# Mutating a nanobody against a Clonostachys GST-like protein

The starting design was a 119-residue nanobody (VHH), set against a largely helical site on a glutathione S-transferase UstS-like C-terminal domain-containing protein from Clonostachys. All structures and binding effects described here were computed, and none was measured.

Target sequence: MSTDNTITFFDIPTKEPKTCWSFNTWRDYKTEWVSSLRETLRRLTADTVQIEYPDLKPTFEPHLPPNEMAGGIYTAPTIRLPDGTYIMDSKHISALLEEKYPEPSIHLDPKLYARLIEQLKGGMGSLTTVYVTQVPARLLSQRSVEFFKKTREEMLGMALEEYAKSIPRDEAFAKAVPYLRKITEMLQEKEGPFFKGEQVSYTDFVWAGVLLFFKVQGDETFEDFMESTGDRTVHEKFLEALSPWTKRHD

Starting binder: EVQLVESGGGLVQPGGSLRLSCAASGRTFGIGYMGWFRQAPGQEREFVALILAINGATDYSDSAKGRFTISRDNAKNTVYLQMNSLKPEDTGVYFCAADDLSFMFKTYWGQGTQVTVSS

Modelled complex:
């Protein structure tokens, strides 16, 4: 029975082709968890169940209370462990999986991680006006578009279209450049393709998730993002070296 | 929205101890780490300590190592900074910060709590 040794990931896909778009899912389950679980726990299988935003509540309500950390709604990703236990809340999922399945080690260096996050705050913060409307327009099925827009408009206190127009696209990328160039410098600090040189780590999965998030939004967006890094070749080699951990796109 | 509320600051003599608390509330599910920063008058805000959501790993500034301990209570969504062997140089406003890594990549800051180390 596949459920005897299966961890099930419930996540929201792109509309076509149906694949991962969220850097949270890339960071926490596509790049780290799927590959790590298979290598460390040969007897476990990781499956993805694709679910749309409106289906979150009816699917999870029989098994879980609402996610209080998300304001009392049902969220993705959510996992089901082999014993049938459901866990919602990305912070709990990541901590639980790290605790229960410590090998292979994610080799997390908290200082290096925090340095990357500081640059992502500046870079991604500058680009929010670019991708906030591209996600529902380009990536989500119609069933999920309304939910996405409603929740993000509540967070922003304004309409997504109005927010996106607040900063011209070229200006948003220009503001991101110094932060993305710092990330390029960080990758070059040690010999090897990864932030820790030859040793892959969770910090690499965080950055890969961001790169793939922009890649899925289309060639123009990805090209602009890669140019903003100051050296696209560094990041192309990075992604190529990470390909053993990023091959699963479902 | 994430709200951060610090407490535990005060006046203490050199060599003394204080324990700061930072309670996070609101939409906290995307927070990747929480940390403490401090700012003395006329100085830039400087890093003190952080703790990661994924596995509780910690990091400290050179001035905090060996004297300060950051910890967390996930059930209360609260982070603590135990400050021992306090020095006059530790005087300043201590800010809690949380980095939201979900979609908006936003940093949330508390309003700060004053720590004064003097005779």
């Amino acid at each position: 029975m596949s459920t005897d040794n299966t961890i099930t990931f419930f996540d929201i896909p792109t509309k076509e082709p149906k694949t991962c778009w969220s850097f949270n899912t890339w960071r926490d389950y596509k790049t780290e968890w799927v590959s790590s679980l298979r290598e460390t726990l040969r007897r476990l299988t990781a499956d993805t169940v694709q679910i749309e935003y409106p289906d979150l509540k009816p699917t999870f309500e029989p098994h879980l209370p609402p996610n209080e950390m998300a304001g009392g709604i049902y969220t993705a990703p959510t996992i089901r462990l082999p014993d049938g236990t459901y866990i919602m809340d990305s912070k709990h999922i990541s901590a639980l999986l790290e605790e229960k399945y410590p090998e292979p080690s994610i080799h997390l260096d908290p200082k290096l991680y925090a340095r990357l996050i500081e640059q992502l705050k500046g870079g991604m913060g500058s680009l929010t006006t670019v991708y906030v409307t591209q996600v529902p327009a380009r990536l989500l099925s119609q069933r999920s578009v309304e939910f996405f827009k409603k929740t993000r408009e509540e967070m922003l206190g304004m309409a997504l279209e109005e927010y996106a127009k607040s900063i011209p696209r070229d200006e948003a990328f220009a503001k991101a450049v110094p932060y993305l160039r710092k990330i390029t410098e960080m990758l070059q600090e040690k010999e090897g393709p990864f932030f820790k040189g030859e040793q892959v780590s969770y910090t690499d999965f965080v950055w890969a998730g961001v790169l793939l998030f922009f890649k899925v939004q289309g060639d123009e967006t990805f090209e602009d993002f890669m140019e903003s890094t100051g050296d696209r070749t560094v990041h192309e080699k990075f992604l190529e070296a990470l390909s053993p951990w990023t091959k699963r796109h479902d | 929205e994430v709200q951060l509320v610090e407490s535990g600051g005060g006046l203490v003599q050199p060599g003394g101890s204080l324990r700061l608390s930072c309670a996070a509330s609101g939409r906290t599910f995307g927070i990747g780490y929480m940390g403490w920063f401090r700012q003395a008058p006329g100085q830039e805000r400087e890093f003190v300590a952080l703790i990661l959501a994924i596995n509780g790993a910690t990091d400290y500034s050179d001035s905090a190592k060996g004297r300060f301990t950051i910890s967390r209570d996930n059930a209360k969504n609260t982070v603590y900074l135990q400050m021992n062997s306090l020095k006059p140089e530790d005087t300043g406003v201590y800010f809690c910060a949380a980095d939201d890594l979900s979609f908006m990549f936003k940093t949330y800051w508390g309003q700060g709590t004053q720590v004064t180390v003097s005779s």

Residues are numbered sequentially along each chain, without an antibody scheme. CDR1 lay along the target's M69–A70 loop, CDR2 met target K91, S94 and P110, and CDR3 reached a mostly nonpolar surface including target F23, L120, M124 and L156. Each step mutated the incumbent, the best design up to that point.

## 1. F103Y and T107E

In CDR3, F103 lay among target Y131, V132, V135, F148 and R152, while T107 hydrogen-bonded to target K121. The variant's predicted affinity was lower than the incumbent's, which was kept. No reliable binding mode emerged, so neither the added hydroxyl nor the new charge could be singled out.

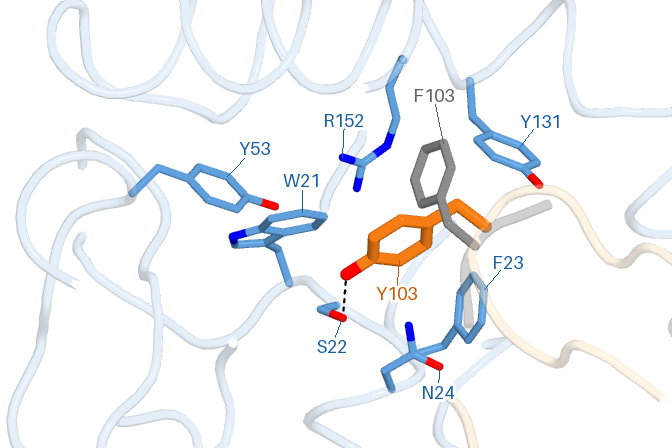
F103Y near target F23, Y131 and R152, with the old side chain gray, the new one orange and target residues blue. Throughout, dashed lines are the polar contacts of just the one model drawn; the text counts only contacts that most of the models share.

## 2. L50D and F105L

L50 in CDR2 grazed target P110 and A114, and F105 in CDR3 rested against target F23, L120 and M124. The computed outcome was a steep decline in binding, and the pair was dropped. The variant could not be placed with confidence. A carboxylate beside nonpolar residues or the loss of an aromatic ring could each have been costly.

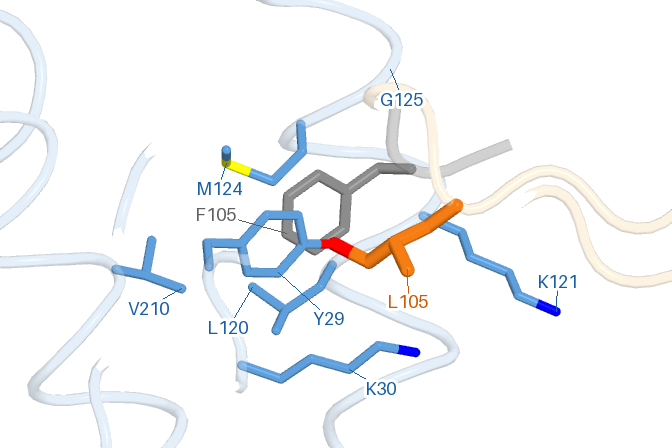
F105L with target L120, K121 and M124.

## 3. F105W

F105 was mutated again, starting from the same contacts with target F23, L120 and M124. Taken on its own, F105W was predicted to favor binding, and it was carried forward. Tryptophan kept those partners and added target K121, while binder D99 no longer sat close to the like-charged target E118. The larger ring probably covered this nonpolar patch more fully.

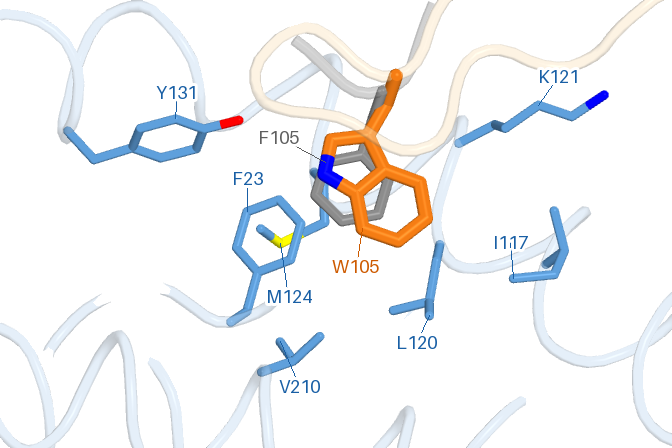
F105W with target F23, L120, K121 and M124.

## 4. A53S and D99L

A53 in CDR2 touched target K91, and D99 in CDR3 formed a salt bridge with target K121. Together the mutations greatly weakened predicted affinity and were discarded. No dependable pose was found. Leucine cannot pair with a lysine's charge, making the lost bridge a plausible cause.

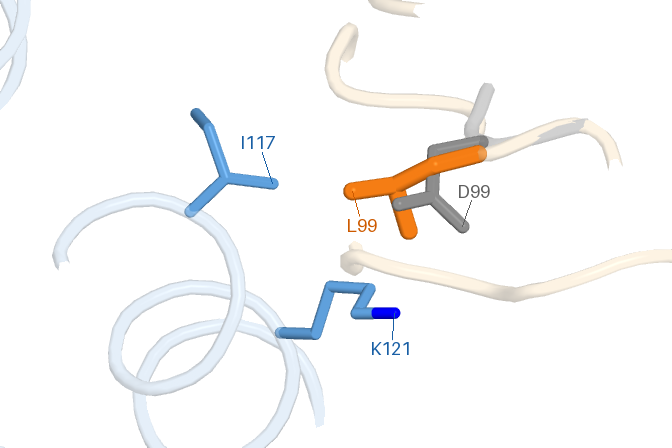
D99L laid onto the earlier design's pose, with target I117 and K121.

## 5. A53S and A57G

Both sites were in CDR2, where A53 met target K91 and A57 met target P110. Once the mutations were made, the modelled interaction was strengthened, and this variant became the incumbent. S53 still touched K91, whereas G57 only brushed P110, so the contacts did not explain the gain. Serine's acceptance here pointed to D99L as the likelier liability in step 4.

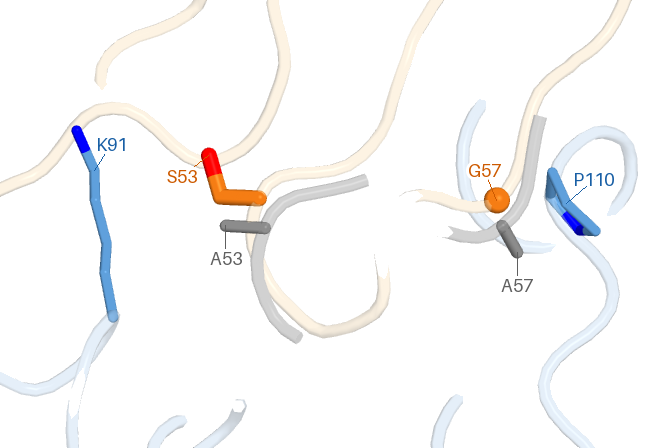
A53S and A57G with target K91 and P110.

## 6. I31E and I54D

The backbone of I31 in CDR1 hydrogen-bonded to target K91, and I54 in CDR2 sat against target S94 and Y202. The variant's predicted affinity was far below the incumbent's, and it was set aside. Its placement was uncertain. Either new carboxylate may have paid a penalty for shedding water where an isoleucine had fitted.

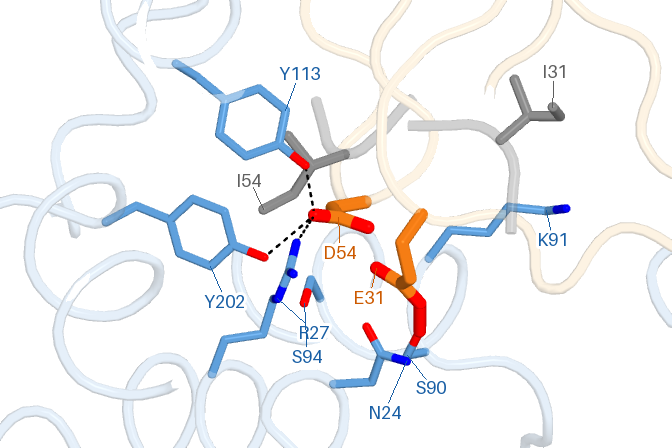
I54D and I31E with target K91, S94 and Y202.

## 7. D99K

D99 bridged to target K121 and again lay near the acidic target E118. Reversing its charge brought a large decline in computed binding, so aspartate stayed. No convincing complex was obtained. Lysine might have complemented E118, but would have repelled K121. Together with step 4, this suggested that pairing with K121 mattered more.

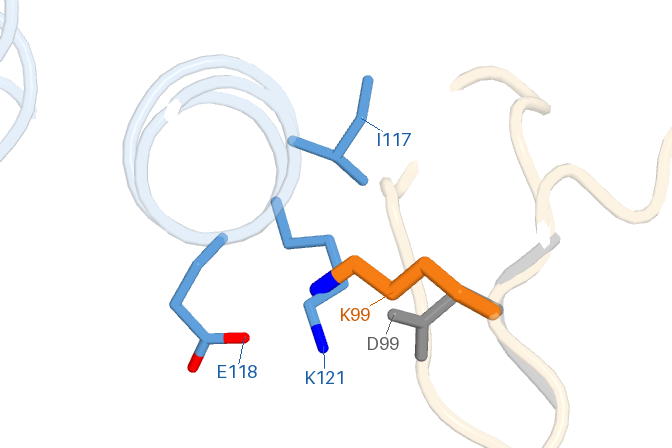
D99K laid onto the earlier design's pose, with target I117, E118 and K121.

## 8. L101T and M104L

In CDR3, L101 touched target I117, and M104 spanned target T128, M155 and L156. Taken together, the mutations appeared in the predictions to favor binding, and both were adopted. T101 kept I117 and made a backbone hydrogen bond to target R27, while L104 retained only M155. Binder Y33 gained target Y113, and binder F103 exchanged target Y131 and F148 for M155. The loop may have seated better, though neither mutation could be credited alone.

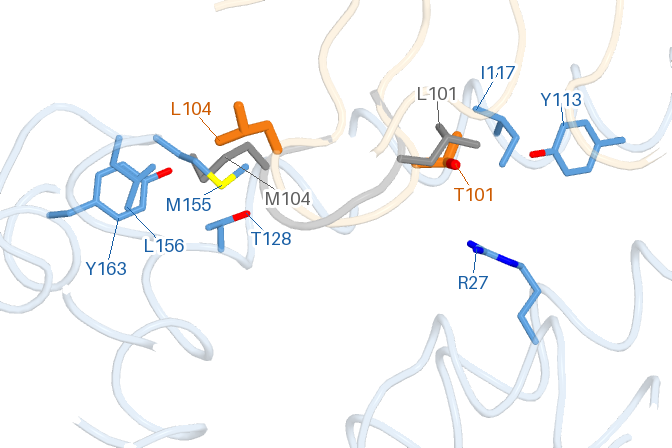
L101T and M104L with target R27, I117, T128, M155 and L156.

## 9. S102T and F103I

The backbone of S102 hydrogen-bonded to target N24, and F103 now nestled among target T128, V132, R152, M155 and L156. The pair sharply weakened predicted affinity and was not retained. T102 only skimmed target F23 and N24. I103 met target Y131, F148 and R152, with a backbone hydrogen bond to Y131, but lost the ring's other partners. Adjacent β-branched residues may have distorted the loop.

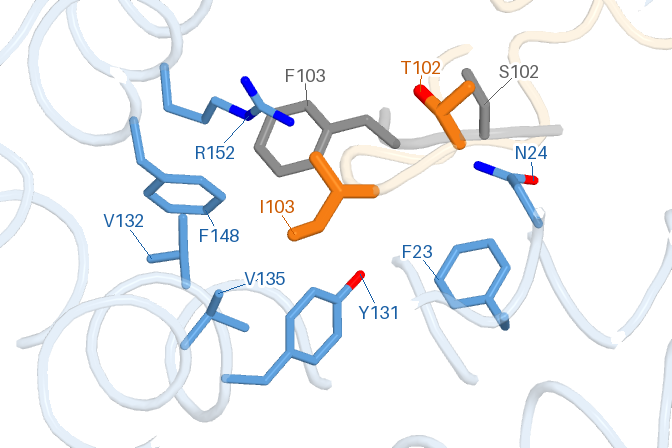
F103I and S102T with target F23, N24, Y131, F148 and R152.

## 10. G30S

G30 in CDR1 had no persistent contact with the target. With serine there, the modelled interaction was undermined, and glycine was kept. S30 found no steady partner either, but binder F29 lost target T75, and the backbone bonds from binder T101 and S102 to target R27 and N24 disappeared. Glycine's flexibility may have helped the loops settle.

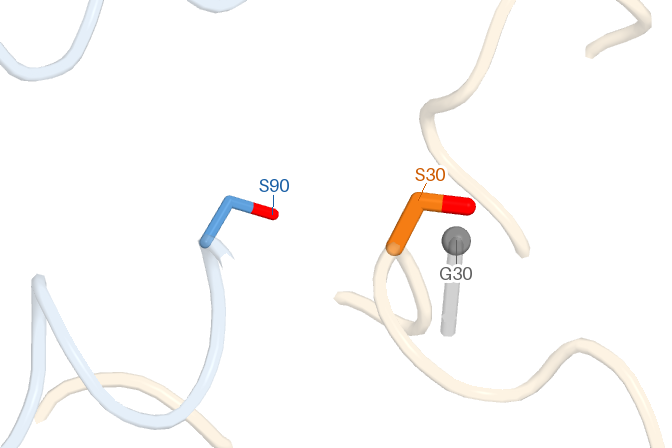
G30S with target S90.

## 11. R27V and F103D

Binder R27, in CDR1, hydrogen-bonded to the backbone of target A70 and formed a salt bridge with target E154. F103 occupied the pocket around target V132, M155 and L156. Predicted affinity was much lower for the variant, leaving the incumbent in place. V27 touched A70 but lost both polar links. D103 gained a salt bridge to target R152 and a backbone bond to target Y131, apparently too little to offset those links and the ring's packing.

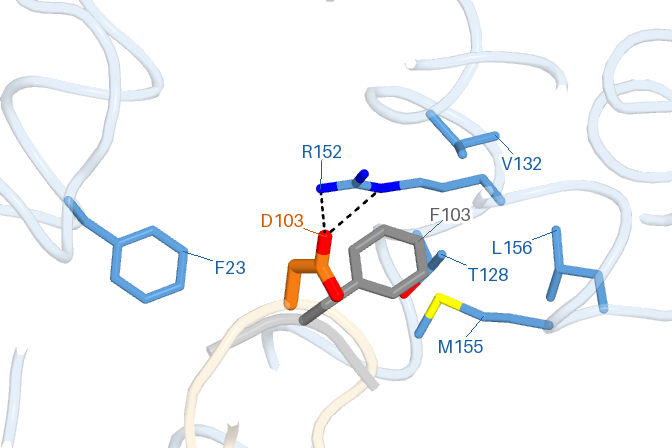
F103D with target T128, V132, R152, M155 and L156.

## 12. G57R and F103N

G57 made only glancing contact with target P110, while F103 held its pocket beside target M155 and L156. The computed outcome was a severe decline in binding, and neither mutation was kept. The pose was unresolved. Arginine may have crowded CDR2, and asparagine would be a poor match for a largely nonpolar pocket.

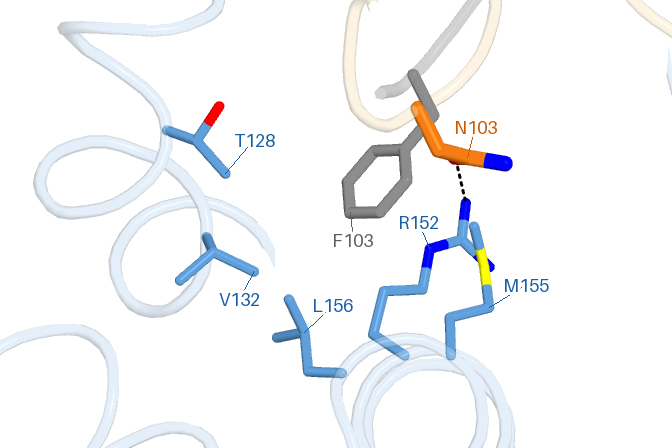
F103N with target T128, V132, R152, M155 and L156.

## 13. R27H and I54T

Binder R27 engaged target A70 and E154. I54 lay against target S94 and Y202 and shared a backbone hydrogen bond with target A95. In combination, the mutations were predicted to disfavor binding strongly and were rejected. The hydrogen bonds to A70 and A95 survived, but the salt bridge and the side-chain packing did not. CDR1 gained bonds to target K91, which seemingly could not compensate.

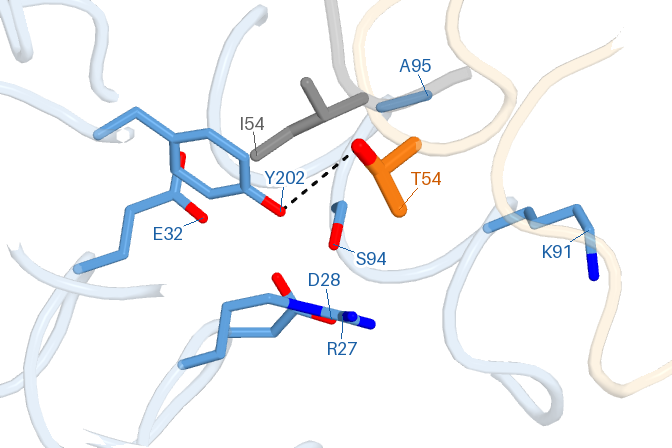
I54T with target S94, A95 and Y202.

## 14. G57I and F103I

G57 lay at the margin of target P110, and F103 contacted target T128, V132, R152, M155 and L156. The mutations markedly weakened predicted affinity, and the incumbent stood. I57 gained packing against target L108 and P110, but I103 held only target Y131, and binder S102 lost its bond to target N24. The recurrence of F103I from step 9 suggested that isoleucine was a poor substitute for the ring.

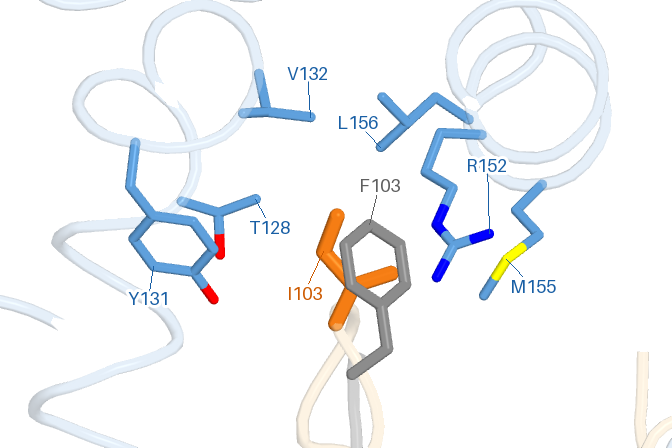
F103I with target Y131, V132, M155 and L156.

## 15. F29S

F29 in CDR1 touched target N67, M69, A70, T75 and D89, and its backbone hydrogen-bonded to that of M69. Once F29S was made, the modelled interaction was strengthened, and the mutation was kept. Serine preserved only the bond and contact with M69. The contacts gave no clear reason for the gain, although a small polar residue may suit the neighborhood of N67 and D89 better.

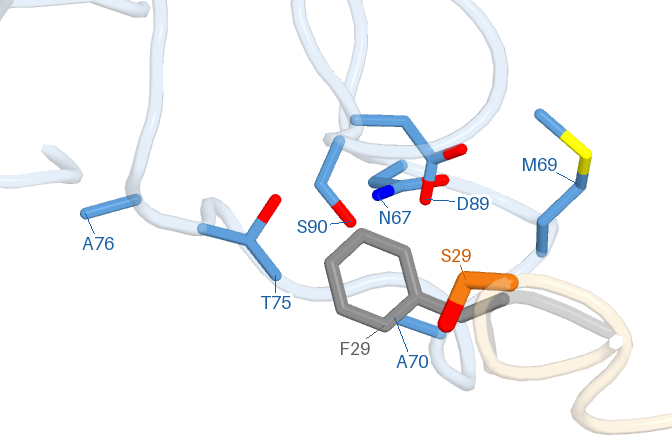
F29S with target N67, M69, A70, T75 and D89.

## What the predictions favor

The best design carried F29S, A53S, A57G, L101T, M104L and F105W. It had a confidently modelled interface and was predicted to bind far better than the starting design.

Final binder: EVQLVESGGGLVQPGGSLRLSCAASGRTSGIGYMGWFRQAPGQEREFVALILSINGGTDYSDSAKGRFTISRDNAKNTVYLQMNSLKPEDTGVYFCAADDTSFLWKTYWGQGTQVTVSS

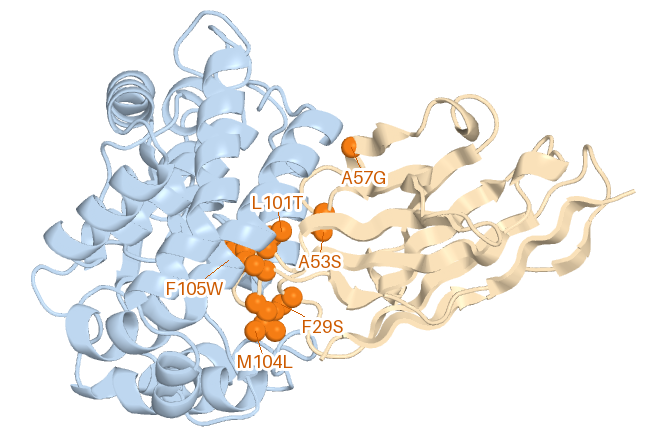
The final complex, with the target pale blue, the binder pale orange and side chains that differ from the start as orange spheres.

The predictions favored a CDR3 with tryptophan at 105 against target F23, L120, K121 and M124, aspartate at 99 paired with target K121, and phenylalanine at 103 beside target V132, M155 and L156. T101 and L104 were favored as a pair, as were S53 and G57 in CDR2. In CDR1, serine was preferred to phenylalanine at 29, and glycine to serine at 30.

The predictions argued against reversing the charge at 99. They also disfavored every variant that replaced F103, exchanged I54 for a polar residue or removed binder R27's bridge to target E154, although each of those carried a second mutation. Extra contacts alone did not guarantee better computed binding.